# Substitutions in a minibinder against a Hyphomicrobiales arsenate reductase/amino-acid N-acetyltransferase

The starting design is an 89-residue helical minibinder that lays its second helix against the target, an arsenate reductase/amino-acid N-acetyltransferase from Hyphomicrobiales (possibly a single domain of it).

Target sequence: MHEIALEMLEGLQAEPIASSDVDFRSALRSLHLPAEDLDQSSGHFFRFWDTDRTTVGYGGTELTEDGVALLRSIVVLPEHQHHGNGGKITKSLLRYASGQGAMAAYLLTTDCEPFFGRLGFQRIERADAPSSISQSTQAADLCPSSASLMTRPTGV

Starting design: MALYEILAGAARGLSPEEAERYGSLFHRLDLIVRRAEREGRSPEEAMREFLRESEGERELVEEFIENVERRLSPEDREEFRRIVEAARR

Predicted complex (target, then binder):
């Protein structure tokens, strides 16, 4: 069994998980986030926990052949929200994507634009994004057309 | 090689400190270059737009350009320098 080495980033420990992880999928469904395309995803997904070994959330990234990353499935469990964990998870994913050679990250959001803006993301038009992002299942099929496409460099 | 590919190659292996210092410039240039290519504009036009939009950061832009040049193969470095020189005229 090959495992990606765990890194403690931003005060959280990150554990690689399979996209089929039952607790991950359950968390997505309970928070009404898309999970239907996970079986076809080649993304890299993680469980995040604090020093008490309590799971605080999940997140993932899909790396493209043209050198960018699509962040997705960023979840903070309800009892751990409002403690900066969303930012910590997002920054951990950015550092992972950077270490894998992606120089920019993209994401789609319908109602968290101000949150990601404070993390350095900026809105862009879908026409200005790489085709690997604009034609992704997330952008083309799963997210509403009203979702904001946002981007930032992967470096912190 | 297309300019955005050159830039992607230069971004690989940045230290966290370099990514923090130059990351916004990498990202700004990448977006400008991709849009220019989609619109059929030249890499020189894209670079000129980048320099204009970054006018308030002249010293940092010069550091950024030198950082990119150091990371490139000799062939890519020569092409990048040509584009930068054309954009400065």

On the binder's helix 2, H27 rests against target strand residues A104, T151, R152 and P153 and hydrogen-bonds to T151. Binder A11, F26 and D30 gather around target M103. Farther along, binder R34 meets target P130, while binder R38 hydrogen-bonds to the backbone of target A127 and forms a salt bridge with target D128. All structures and outcomes here are computational predictions, untested by experiment.

## 1. A19Q, E20L, H27Y

With A19Q, E20L and H27Y, the design scores below the starting sequence. Binder A19 and E20 originally just graze target G155 and V156, whereas H27 is closely engaged with the strands. The variant cannot be placed reliably, and no single substitution can be blamed.

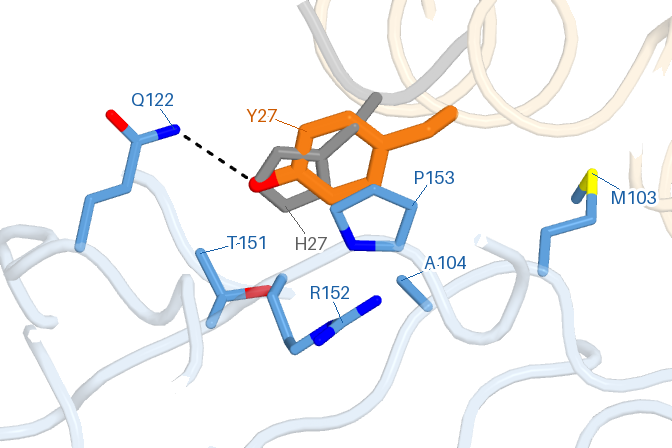
H27Y beside target A104, T151, R152 and P153, with the old side chain gray, the new one orange and target residues blue. Only one of the repeated predictions is pictured each time, with dashes for its possible hydrogen bonds; the text follows the consensus of the predictions, so the two can differ.

## 2. R35A

R35A leaves predicted binding about the same. The arginine only brushes target D128 and alanine makes no lasting contact, so this side chain appears dispensable. The substitution is not kept.

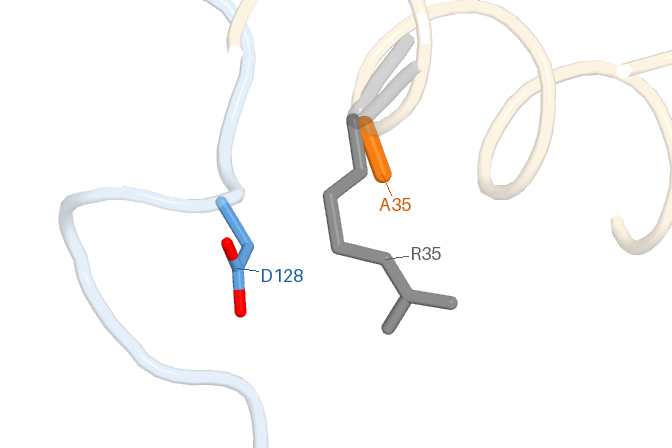
R35A near target D128.

## 3. E66R

The charge reversal E66R scores level with the starting design and is set aside. Neither side chain at this helix 4 position engages the target steadily, which probably explains the indifference.

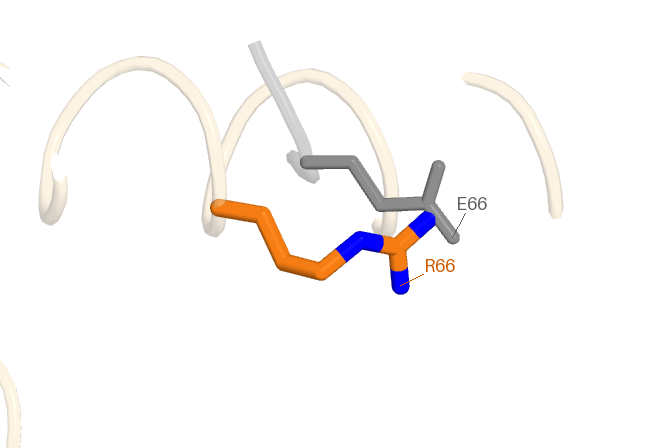
E66R, with no target residue close enough to draw.

## 4. H27W, D30T, N67F

Together, H27W, D30T and N67F increase predicted affinity, giving the best design so far. Tryptophan keeps the histidine's contacts, including the hydrogen bond to target T151, and also reaches target Q122. Binder T30 has a looser hold on target M103, and F67, on helix 4, finds no steady partner. Elsewhere, binder A19 settles against target G101, and R34 leaves target P130. A broader ring that can still donate a hydrogen bond is a plausible cause, though its effect is not isolated.

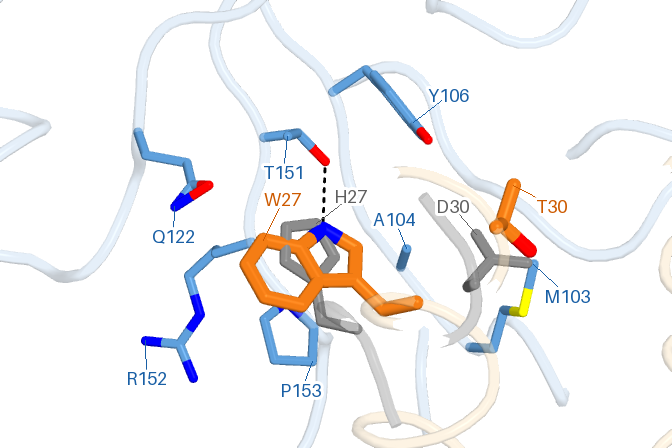
H27W and D30T among target M103, A104, Q122, T151 and P153.

## 5. R12N, L14S, G23V

Predicted binding is far weaker with R12N, L14S and G23V. Beforehand, binder loop residues R12 and L14 lightly touch the target, the first at E65 and the second at G101 and M103, while G23 on helix 2 skims target M103. No dependable arrangement emerges afterward. Valine may crowd the interface, or the loop changes may be responsible.

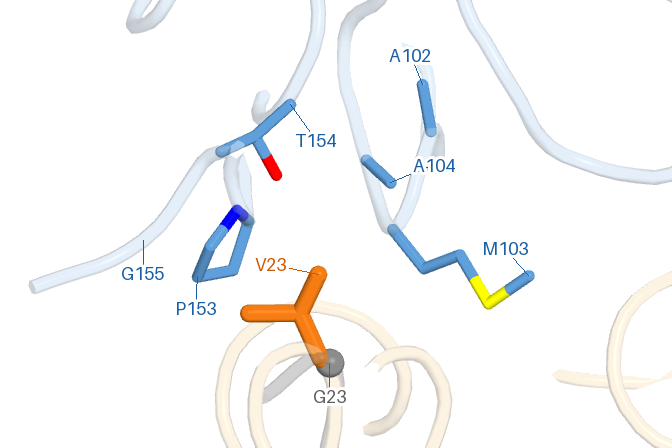
G23V, overlaid on the earlier design's pose, near target A102, M103, A104 and P153.

## 6. P16E, S24A, R35K

The predicted effect of P16E, S24A and R35K is neutral, and they are not retained. These helix 2 positions keep their respective target neighbors: G99, P153 and, marginally, D128. New contacts of binder Y4 with target P130 and binder L14 with target G101 bring no net gain.

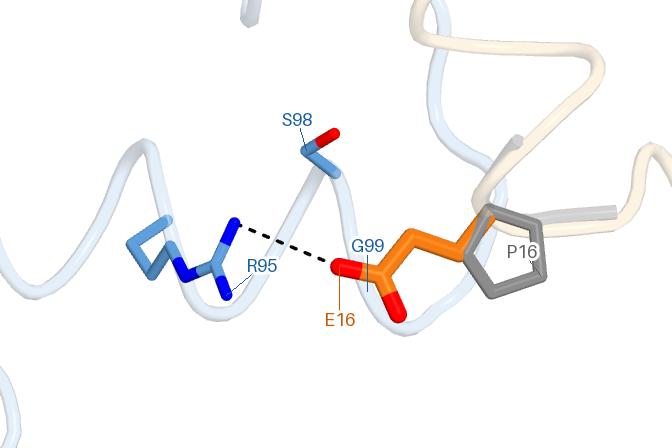
P16E near target R95, S98 and G99.

## 7. R34Y

R34Y alone sharply decreases predicted affinity. In the best design so far, this helix 2 arginine lies against target D128 and hydrogen-bonds to the backbone of target A127 and A129. With tyrosine, the binder's placement is uncertain. A rigid ring probably cannot follow this loop as a flexible side chain with several hydrogen-bond donors can.

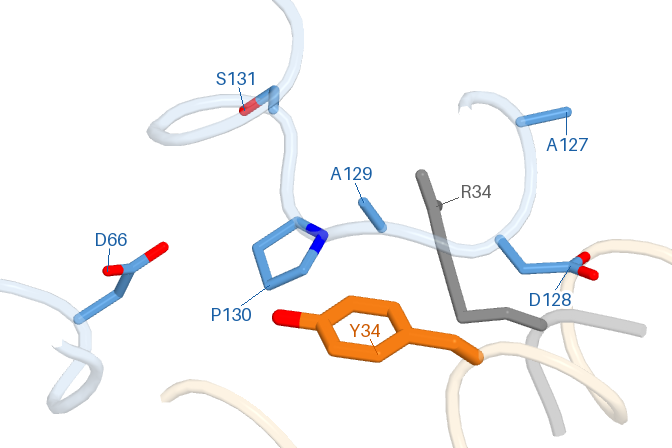
R34Y beside target A127, D128, A129 and P130.

## 8. A19V

A19V strongly outperforms design 4 in silico and is carried forward. Where alanine rests on target G101 alone, valine also reaches target S98 and A102, suggesting that its branched, nonpolar side chain fills spare room beside helix 2. On helix 1, binder Y4 gains a hydrogen bond to target D66 and contact with target P130, while A11 loses its packing against target M103.

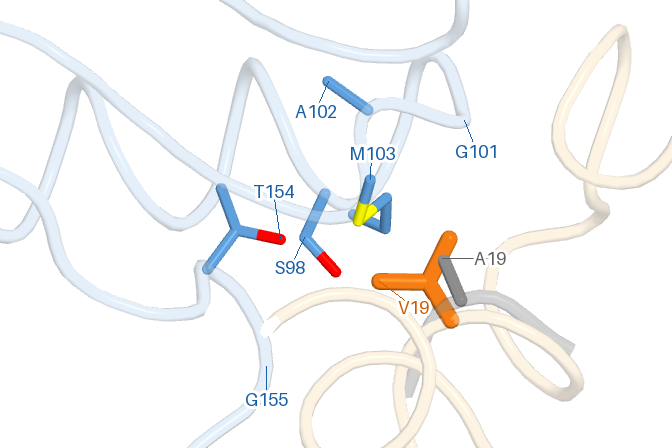
A19V beside target S98, G101, A102 and M103.

## 9. R12K, L14F, V19F

Combining R12K, L14F and V19F has a strongly negative predicted effect. In design 8, binder R12 forms a salt bridge with target E65, L14 grazes target G101 and M103, and V19 nestles beside the same loop. The variant has no trustworthy binding geometry. Two phenyl rings may be too bulky here, although losing the arginine could also matter.

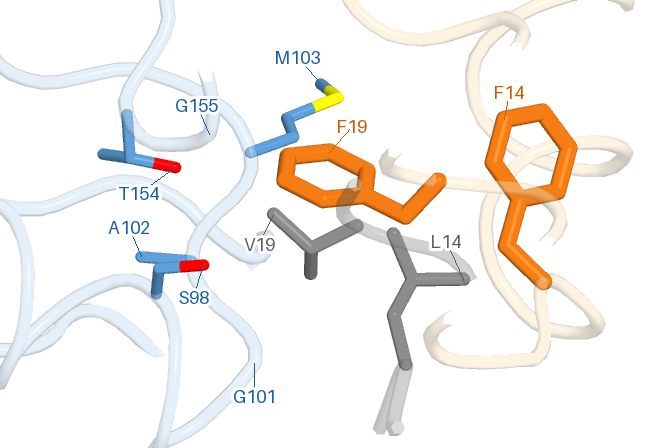
V19F and L14F near target S98, G101, A102 and M103.

## 10. Y4I, A8R, R12T

The design bearing Y4I, A8R and R12T scores below design 8. On helix 1, R8 turns a glancing contact with target D66 into a salt bridge. However, I4 loses the tyrosine's contacts with target D66 and P130, and T12 gives up the salt bridge to target E65. The new ion pair apparently fails to compensate.

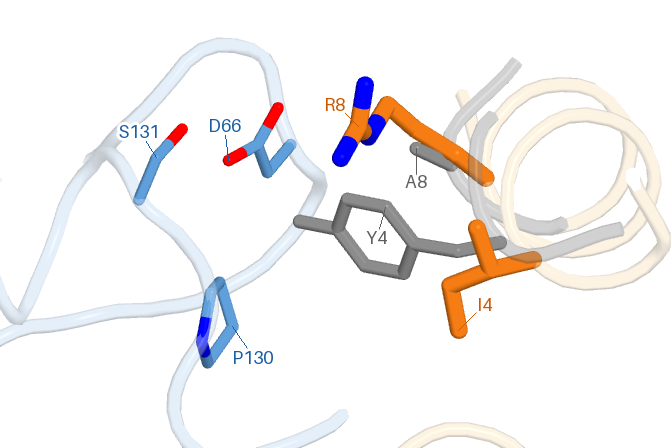
Y4I and A8R near target D66, P130 and S131.

## 11. P16Y, V19H, G23F

With P16Y, V19H and G23F, predicted affinity decreases steeply. The original, compact helix 2 residues face the target between S98 and M103. All three replacements carry aromatic rings, so crowding is a reasonable guess, but the modelled complex is too uncertain to confirm it.

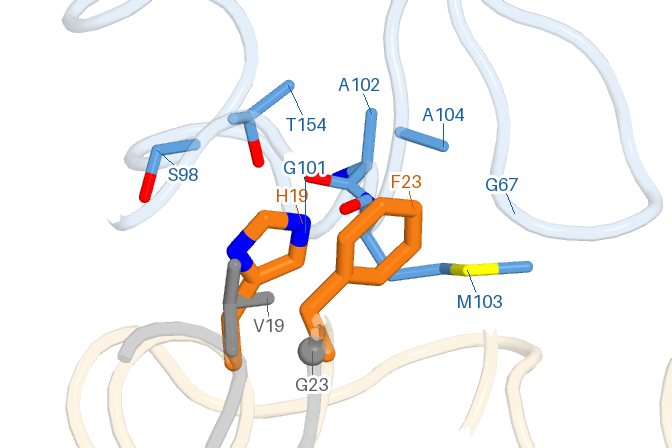
V19H and G23F, overlaid on the earlier design's pose, near target S98, G101, A102 and M103.

## 12. Y4F

Y4F underperforms design 8 in silico. Phenylalanine still lies against target P130 but lacks the hydroxyl, and the hydrogen bond to target D66 disappears. That bond seems to help, at least in this design.

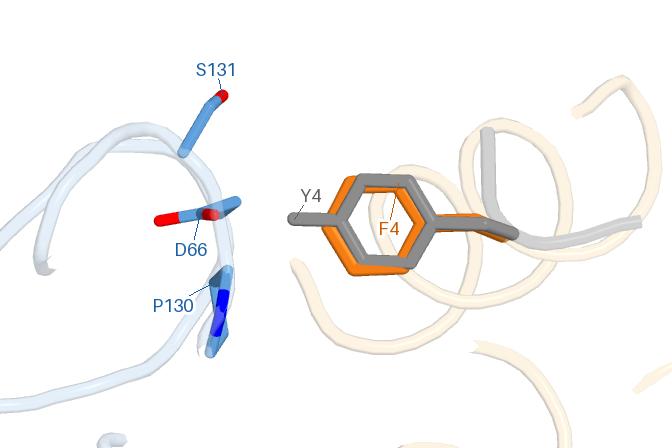
Y4F beside target D66, P130 and S131.

## 13. Y4I, P16L, W27F

Y4I, P16L and W27F make predicted binding much weaker. The new side chains cannot reproduce the hydrogen bonds from binder Y4 to target D66 or from W27 to target T151, and leucine replaces the proline resting on target G99. Without a credible bound structure, the individual contributions remain unclear.

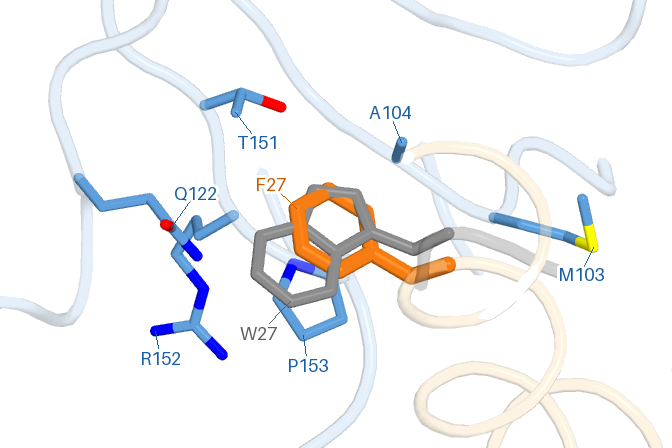
W27F among target A104, Q122, T151, R152 and P153.

## 14. P16G, S24A, T30D

The predicted effect of P16G, S24A and T30D is positive, making this the best design so far. Binder G16 only skims target S98 and G99, and A24 stays against target P153. The restored D30 trades a faint contact with target M103 for faint ones with target Y106 and P130. The gain may be indirect, since binder L31 now meets target T151 and R34 regains target P130. Binder Y4 loses both its contacts, so they appear not to be essential.

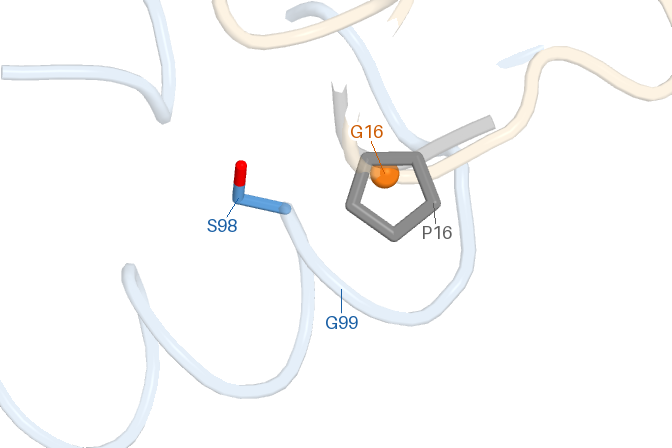
P16G beside target S98 and G99.

## 15. L31H

L31H scores far below design 14. Leucine, on helix 2, fits against target I124 and T151. Histidine keeps the first contact, loses the second and hydrogen-bonds to target Y106. This patch seems to value nonpolar fit above an added polar bond.

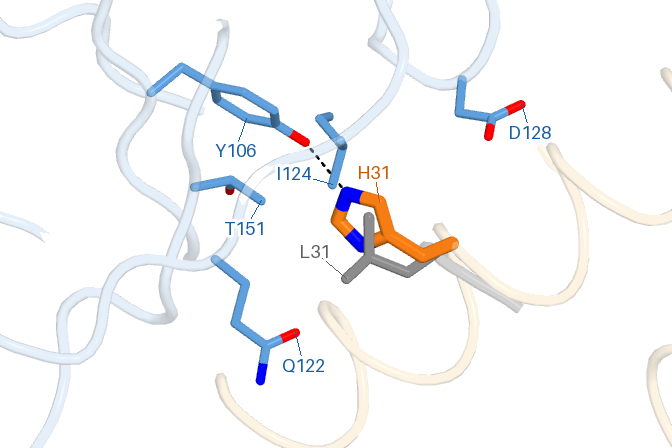
L31H among target Y106, I124 and T151.

## 16. R12P, A24G, R34M

After R12P, A24G and R34M, predicted binding is far weaker than for design 14. Binder position 12 remains marginal to target E65, and G24 retains little contact with target P153. M34 keeps target D128 but loses A129 and P130. Binder V19 and L31 lose target M103 and I124, respectively, although Y4 recovers its contacts and R38 gains target A127. A looser fit along helix 2 may explain the decline.

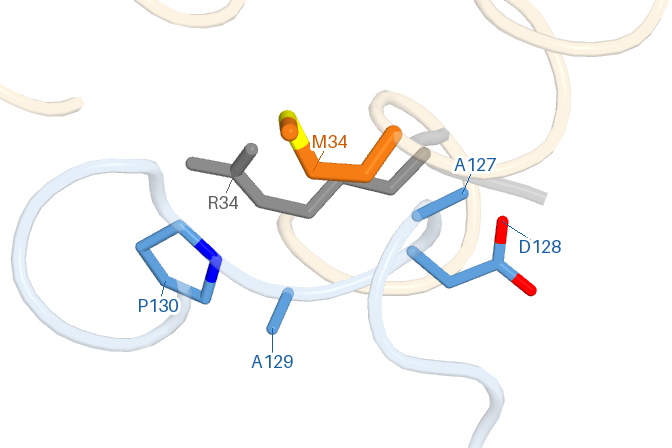
R34M beside target A127, D128, A129 and P130.

## The final design and the target's preferences

Design 14 is the best overall, scoring far above the start with a confidently predicted interface. It carries P16G, A19V, S24A, H27W and N67F, with position 30 back to aspartate.

Final design: MALYEILAGAARGLSGEEVERYGALFWRLDLIVRRAEREGRSPEEAMREFLRESEGERELVEEFIEFVERRLSPEDREEFRRIVEAARR

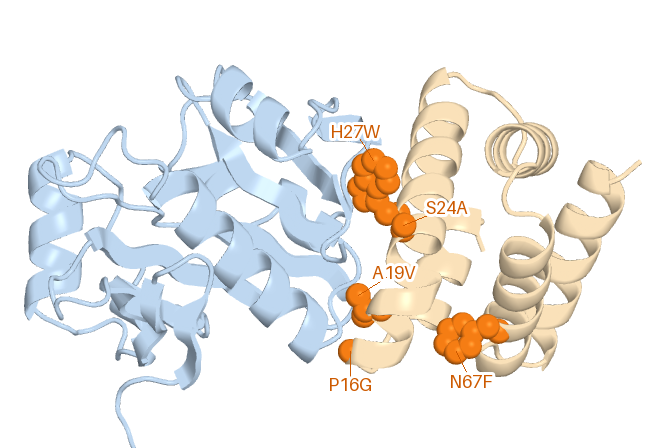
The final complex, with the target pale blue, the binder pale orange and side chains that differ from the start as orange spheres.

The predictions favor an interface carried by binder helix 2. Single substitutions give the clearest evidence: they support a compact, nonpolar valine at 19 against target S98 and G101–M103, leucine at 31 against target I124 and T151, and arginine at 34 along target D128–P130. Tryptophan at 27, spanning the target strands and hydrogen-bonding to T151, is favored too, though only tried alongside other changes. Binder A24 on target P153, F26 on target M103 and the salt bridge from R38 to target D128 complete the interface.

The predictions disfavor histidine at binder position 31 and tyrosine at 34. Less certainly, because the changes come in groups, they argue against bulky residues at 19 and 23 and against replacing R12.